# Changing a minibinder against a Bacteroidota plasmid stabilization system protein

The target was a plasmid stabilization system protein from Bacteroidota.

Target sequence: MNYTRIVKPEAELDILRSAQWYERKQQDLGLRFLDEVEEKLDLITSNPLHYQVRYNTIRFSLIKHFPYAIHFIVEDKNVVVLAVLGTREDPDKWQ

Starting binder sequence: DREEIEEAVRRLLERMEEGGEKKRRRIVRLIKHILREAVGPEDERLFDSLEALLEDMASRKVSRREVEEMIRLVEEFLEEVERRR

Here is the predicted structure of the unmutated complex.
Amino acid sequence: MNYTRIVKPEAELDILRSAQWYERKQQDLGLRFLDEVEEKLDLITSNPLHYQVRYNTIRFSLIKHFPYAIHFIVEDKNVVVLAVLGTREDPDKWQ
Amino acid sequence: DREEIEEAVRRLLERMEEGGEKKRRRIVRLIKHILREAVGPEDERLFDSLEALLEDMASRKVSRREVEEMIRLVEEFLEEVERRR
């Protein structure tokens, strides 16, 4: 079954701001973050219903080597990526 | 600040030669994000031209000379953006 990936603008910004932050801390770390996000998005898109609904209709999956989760929903044949957030959240960090 | 942005973009561009298309696209994606944060409405046409060149670089193998030229273009872009403020 083929799903279409839709990454909401806010989720895209989540990804890029985090990647920029990691790249500032260590060369290539932001680029590795981007790779792992894409790998996880590929897995999610290939079998999105494998992931349990956690809250309302929202499902999420952890990034392999980074303390982040991808939050998404499934609507028809679409995987809609809503956010990519740190798993140990500090509200001031997200502002 | 402009100097921090220039250094961040320079460091990323210097990595364009080292990998395949996948790595180049990741690099350009991040560079575009960094530069887009510096753009105001009056700079959109200037940024559009630079964005097109970056996308072209992502789609093919690039030489060291081309990387050095792009670094210079980014520096000129950021100088022009600052001048317009």

All structures and binding changes described here came from computational prediction, not measurement.

## Design 1

The changes p.Lys22Glu/p.Arg29Lys altered binder helix 2, where Lys22 grazed target Asp35, and Arg29 paired with target Glu12 and rested on Leu16. They rendered the binder less potent than the starting design in the prediction and were dropped. Lys29 kept arginine's partners, Glu22 made no lasting contact, and binder Glu37 lost target Arg17. An acid near the target's Asp35 may have been unwelcome, though neither change was tested alone.

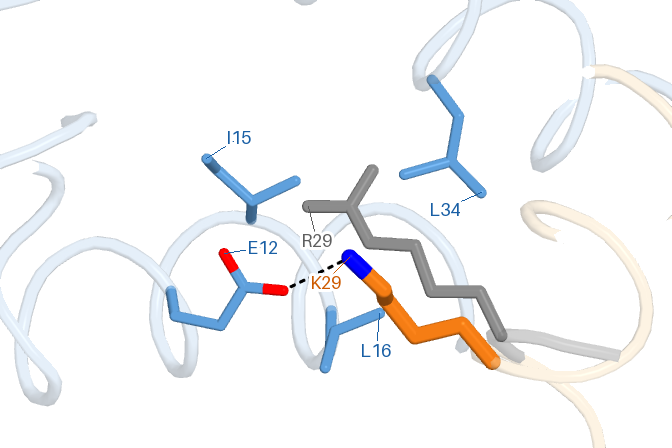
The p.Arg29Lys change beside target Glu12 and Leu16, with the old side chain gray, the new one orange and target residues blue. Here and below, any dashes link polar atoms that lie close in one sampled model; the description keeps to bonds found in a majority of the models.

## Design 2

Binder Leu30, in helix 2, lay against target Ala19, Gln20 and Glu23. Placed in the starting design, p.Leu30Met shifted predicted binding unfavorably and was discarded. The complex could not be modelled reliably, but flexible methionine may have filled this site less neatly than leucine.

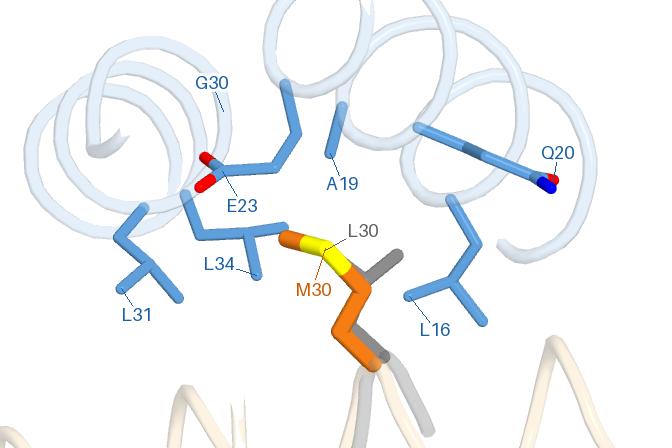
The p.Leu30Met change near target Ala19, Gln20 and Glu23.

## Design 3

Next came p.Ala8Phe in binder helix 1, where alanine had no consistent target contact. This variant's predicted binding was stronger than the starting design's, making it the best design so far. Phe8 lay across target Gln20, Glu23 and Arg24, and binder Lys23 gained a salt bridge to target Asp28. The ring probably covered the aliphatic stems of polar side chains that alanine could not reach.

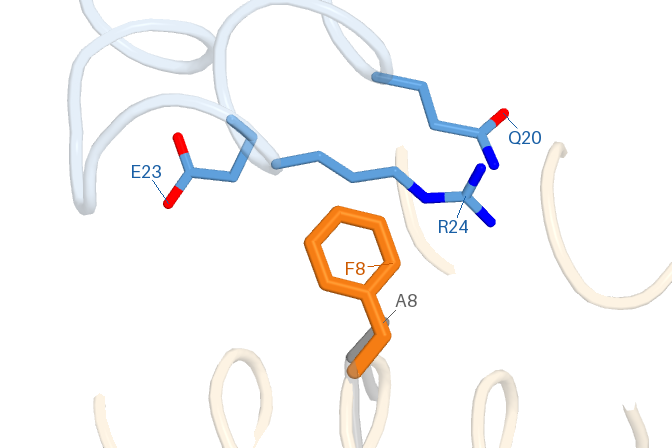
The p.Ala8Phe change beside target Gln20, Glu23 and Arg24.

## Design 4

Binder Glu37, in helix 2, formed a salt bridge with target Arg17. With p.Glu37Asp installed, the binder was predicted to be inferior to the best design so far, so glutamate stayed. Asp37 held no target contact: the charge was the same, but a side chain one methylene shorter apparently fell short.

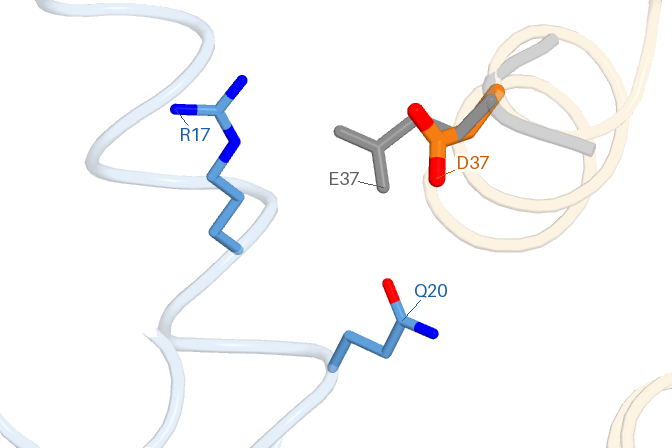
The p.Glu37Asp change near target Arg17 and Gln20.

## Design 5

Through p.Arg15Lys/p.Ile27Leu, the binder lost an arginine in helix 1 that met target loop residues Gln27 and Asp28, and an isoleucine in helix 2 that touched target Leu31. Predicted affinity fell sharply, and both were rejected. The binder shifted, taking Lys15 to target Leu31 and Asp35 and leaving Leu27 without a partner. Either chemically conservative swap could have unsettled the register.

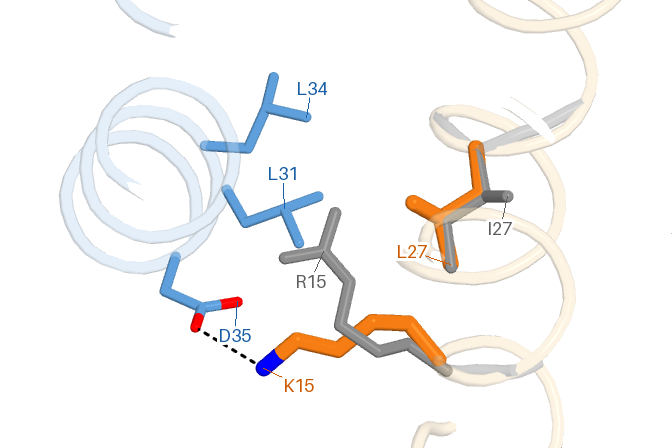
The p.Arg15Lys/p.Ile27Leu changes near target Leu31, Leu34 and Asp35, with the old binder laid onto the new pose.

## Design 6

Binder Phe8 and Leu30, which both touched target Gln20 and Glu23, were replaced in p.Phe8Tyr/p.Leu30Val. The pair rendered the binder far less potent in the prediction than the best design so far and was abandoned. No trustworthy binding arrangement emerged. Valine may have left a gap, or tyrosine's hydroxyl may have fitted poorly.

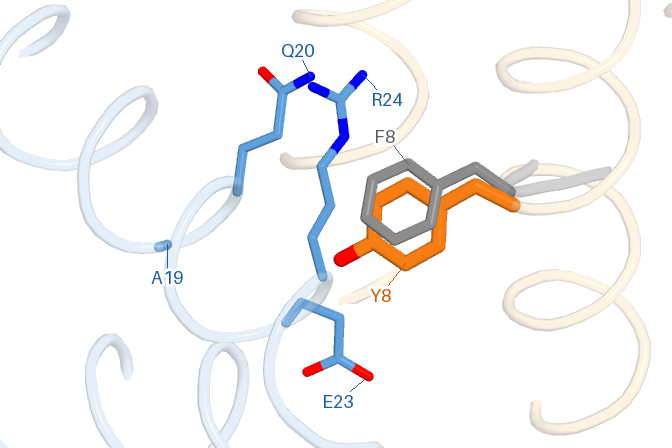
The p.Phe8Tyr change near target Gln20, Glu23 and Arg24, with the variant laid onto the earlier design's pose.

## Design 7

The change p.Leu30Phe put a ring where binder Leu30 met target Ala19, Gln20 and Glu23. Placed in the best design so far, it shifted predicted binding very unfavorably and was not kept. Phe30 additionally reached target Gly30, Leu31 and Leu34, but binder Leu12, Arg15 and Lys23 lost contacts with target Glu23, Gln27 and Asp28, respectively. The bulkier ring probably extended its own reach at its neighbors' expense.

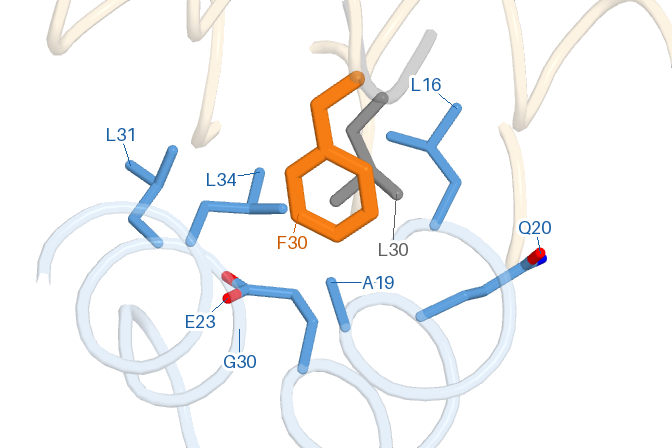
The p.Leu30Phe change among target Ala19, Gln20, Glu23, Gly30, Leu31 and Leu34.

## Design 8

The next variant carried p.Ile34Arg, replacing a helix 2 residue that leaned on target Gln20. Its predicted binding was weaker than that of the best design so far, and it was set aside. Arg34 still touched Gln20 but brought positive charge close to target Arg24, and binder His33 lost its hydrogen bond to Gln20. Repulsion plausibly outweighed a new salt bridge between binder Glu4 and target Arg24.

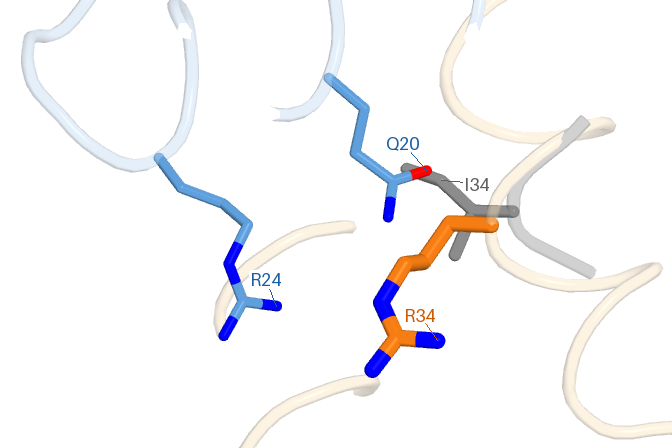
The p.Ile34Arg change beside target Gln20 and Arg24.

## Design 9

Binder His33, in helix 2, rested on target Leu16 and hydrogen-bonded to Gln20. With p.His33Met installed, the binder proved inferior in the prediction, so histidine remained. Met33 touched target Ile15 and Leu16, while binder Arg29 left target Glu12 for Glu38. Extra hydrophobic contact apparently could not replace histidine's polar link.

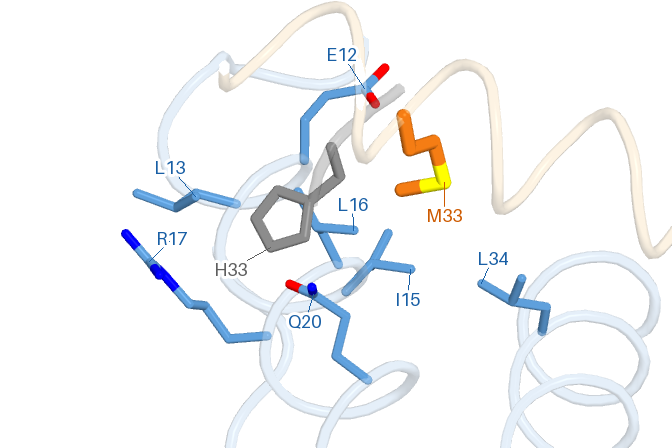
The p.His33Met change near target Ile15, Leu16 and Gln20.

## Design 10

The binder was next modified through p.Lys23Arg/p.Glu75Lys. Lys23, in helix 2, paired with target Asp28, while Glu75, in helix 4, had no stable target contact. Predicted affinity rose, and this became the best design so far. Arg23 kept the salt bridge and Lys75 stayed clear of the target. Arginine's broader charged group or the more positive net charge may have helped, but the contacts did not distinguish them.

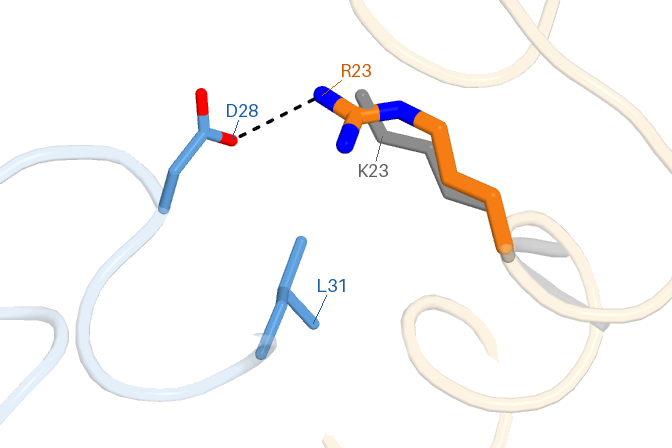
The p.Lys23Arg change beside target Asp28 and Leu31.

## Design 11

In p.Arg26Met/p.Ile34Pro, both changes fell in binder helix 2. Arg26 had touched target Leu34 and Glu38 and paired with Asp35, while Ile34 met target Gln20. The changes rendered the binder less potent in the prediction and were dropped. Met26 lay against target Leu34 and Asp35 without a salt bridge, and Pro34 only brushed Gln20. Lost charge pairing, proline's strain on the helix, or both could have been responsible.

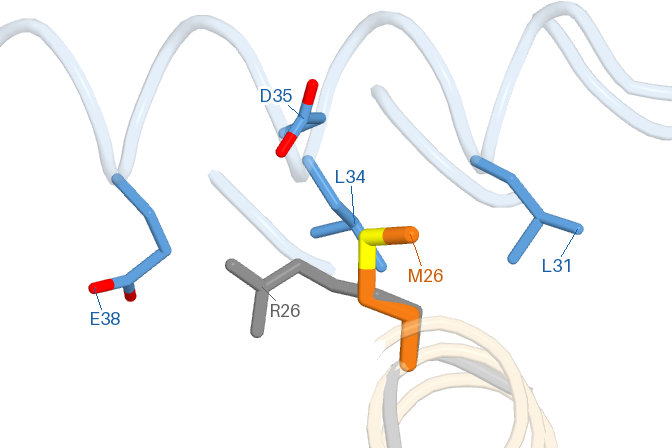
The p.Arg26Met change near target Leu34, Asp35 and Glu38.

## Design 12

The changes p.Phe8Ile/p.Ile34Arg replaced the binder's ring over target Gln20, Glu23 and Arg24 and its isoleucine beside Gln20. Placed in the best design so far, they shifted predicted binding strongly for the worse and were discarded. The binder's position was too uncertain to assign contacts. Losing the flat ring may have compounded the penalty seen with Arg34.

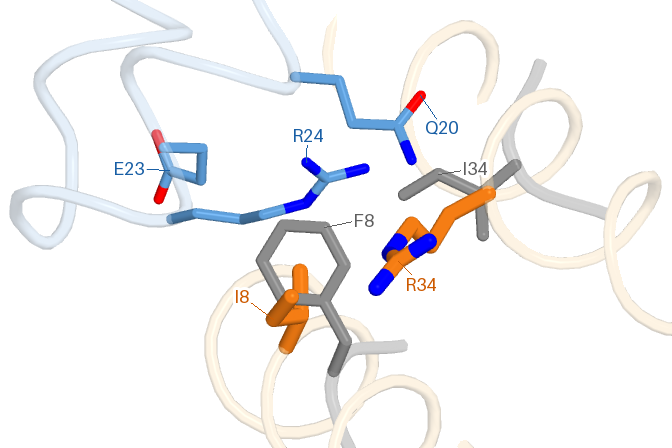
The p.Phe8Ile/p.Ile34Arg changes near target Gln20, Glu23 and Arg24.

## Design 13

The p.His33Ala/p.Ile34Leu variant altered adjacent binder residues that both met target Gln20, with His33 also touching Leu16. Its predicted binding was much weaker than that of the best design so far, and it went no further. Ala33 retained only target Leu16, Leu34 still touched Gln20, and binder Leu30 lost target Ala19. The missing hydrogen bond may have contributed, though the changes came together.

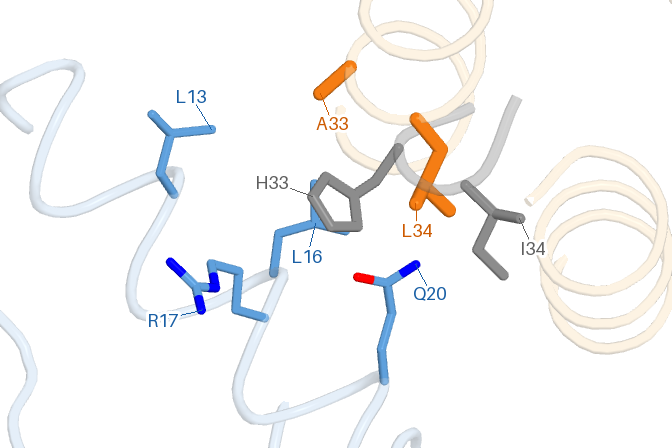
The p.His33Ala/p.Ile34Leu changes near target Leu16, Arg17 and Gln20.

## Design 14

Here p.Ile34Leu alone replaced the binder isoleucine beside target Gln20. With it installed, the binder was predicted to be far inferior, so isoleucine stayed. The new leucine still touched Gln20, but binder Phe8 lost that residue and Glu37 lost target Arg17. This change could therefore suffice to explain the previous result, and isoleucine's branching near the backbone probably helped seat its neighbors.

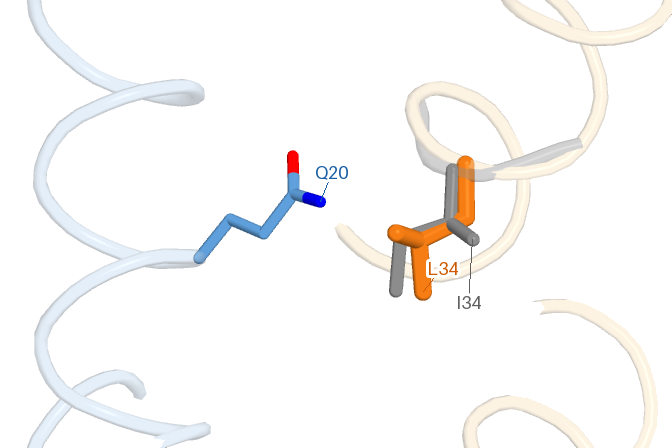
The p.Ile34Leu change beside target Gln20.

## Design 15

Through p.Glu37Tyr, the binder exchanged the acid paired with target Arg17 for an aromatic ring. Predicted affinity fell steeply, and the change was rejected. No dependable model of the complex resulted. Together with the aspartate result, this suggested that the position needed both negative charge and reach.

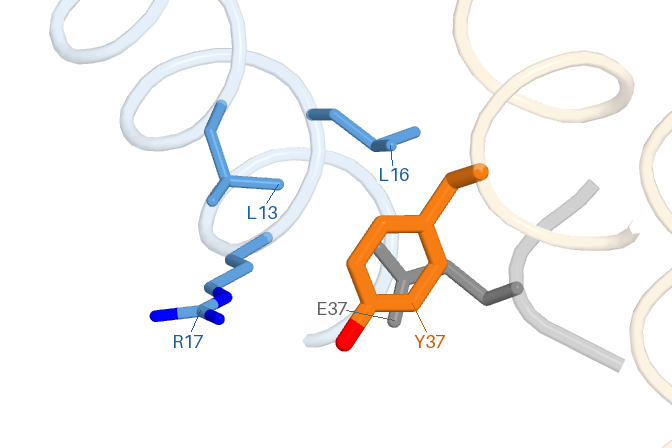
The p.Glu37Tyr change near target Leu13, Leu16 and Arg17.

## Design 16

The change p.Arg26His replaced the binder arginine that touched target Leu34 and Glu38 and paired with Asp35. It rendered the binder more potent in the prediction, giving a new best design so far. His26 lay against target Leu34 and Asp35 and hydrogen-bonded to Asp35 and Glu38. Binder Arg23 gained target Leu31 and Asp35, and Arg25 paired with target Glu38. The compact ring probably satisfied both acids while making room for neighboring arginines.

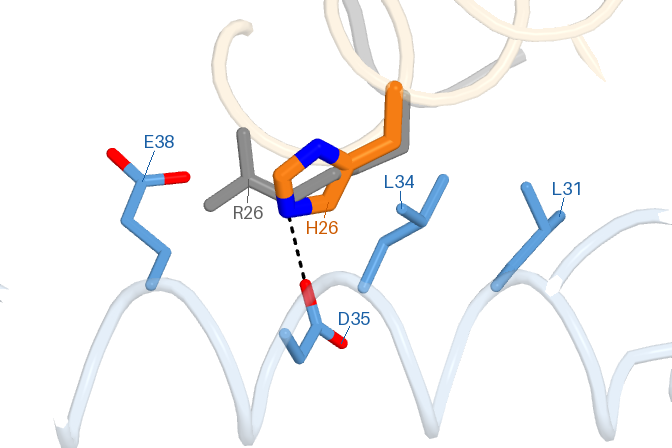
The p.Arg26His change beside target Leu34, Asp35 and Glu38.

## Design 17

Binder Ile27 lay against target Leu31. Placed in the best design so far, p.Ile27Met shifted predicted binding very unfavorably and was not retained. The binder could not be placed with any certainty. Flexible methionine may have supported this hydrophobic contact less well than isoleucine.

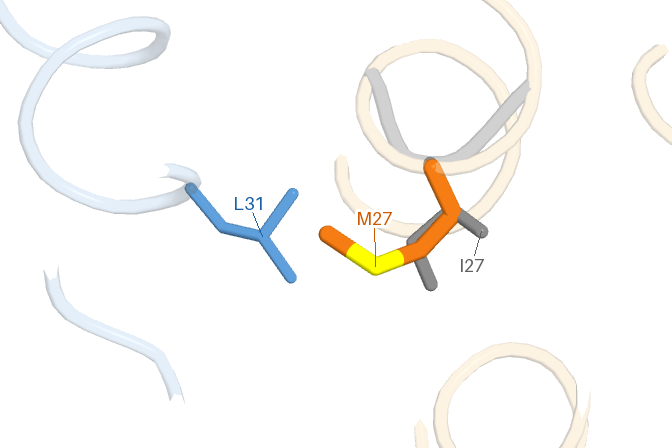
The p.Ile27Met change near target Leu31, with the variant laid onto the earlier design's pose.

## Design 18

The p.Ile27Met/p.Ile34Arg variant replaced the binder isoleucines touching target Leu31 and Gln20. Its predicted binding was weaker than that of the best design so far, and it was dropped. Met27 did reach target Leu31, while Arg34 again approached target Arg24, suggesting repulsion. The contacts did not explain why the pair fared less badly than p.Ile27Met alone.

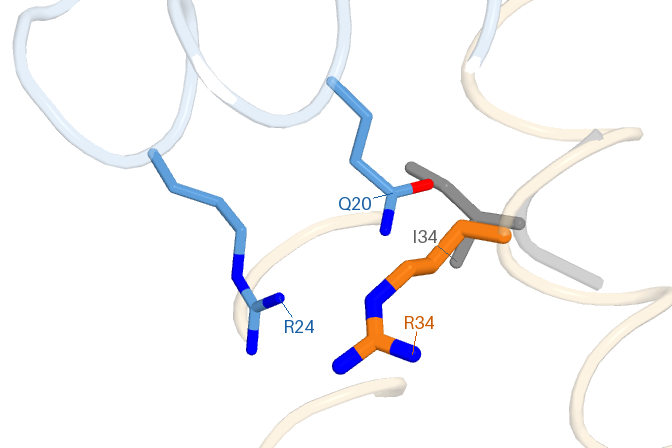
The p.Ile34Arg change, from the paired variant, beside target Gln20 and Arg24.

## Design 19

The change p.Ile34Arg again replaced the isoleucine on target Gln20, now alone in the binder carrying His26. With it installed, the binder was predicted to be inferior, and isoleucine remained. Arg34 sat near target Arg24, binder His33 lost its hydrogen bond to Gln20, and binder Glu37 left target Arg17 for Gln20. The recurring pattern pointed to charge repulsion and a disturbed polar network.

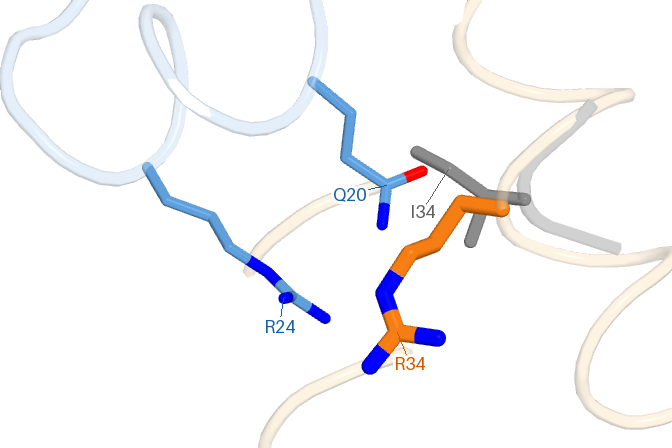
The p.Ile34Arg change on its own beside target Gln20 and Arg24.

## What the predictions favor

The best design overall was Design 16, which carried p.Ala8Phe/p.Lys23Arg/p.Arg26His/p.Glu75Lys. Its interface was modelled with confidence, and its predicted binding was far stronger than the starting design's.

Final binder sequence: DREEIEEFVRRLLERMEEGGEKRRRHIVRLIKHILREAVGPEDERLFDSLEALLEDMASRKVSRREVEEMIRLVKEFLEEVERRR

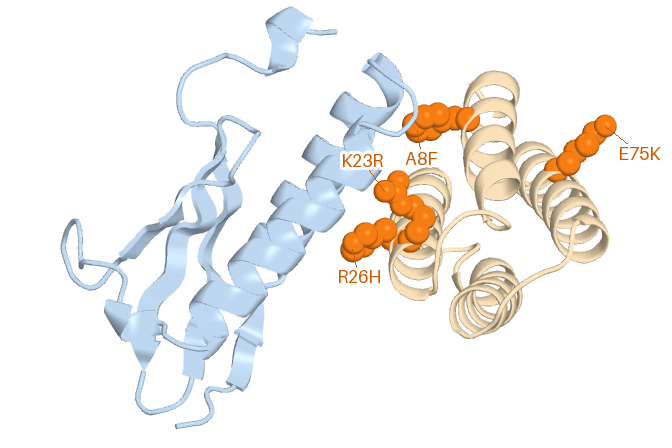
The final complex, with the target pale blue, the binder pale orange and side chains that differ from the start as orange spheres.

The predictions favored a closely fitted nonpolar center on binder helix 2: Leu30 against target Ala19, Gln20 and Glu23, Ile27 against target Leu31, and Ile34 against target Gln20. Helix 1 extended that surface with aromatic Phe8 over target Gln20, Glu23 and Arg24, and Leu12 on Glu23.

Around this center, they favored complementary polar groups. Binder Arg23, Arg25 and hydrogen-bonding His26 served the acidic patch of target Asp28, Asp35 and Glu38, while binder Arg15 and Arg29 paired with target Glu23 and Glu12. Binder His33 supplied a hydrogen bond to target Gln20, and Glu37 had the charge and length to meet target Arg17.

The predictions argued against positive charge at binder position 34, shortening or neutralizing Glu37, and removing His33's polar ring. They also disfavored treating hydrophobic residues as interchangeable at positions 27, 30 and 34, where even a similar side chain, or one touching more of the target, lowered predicted binding.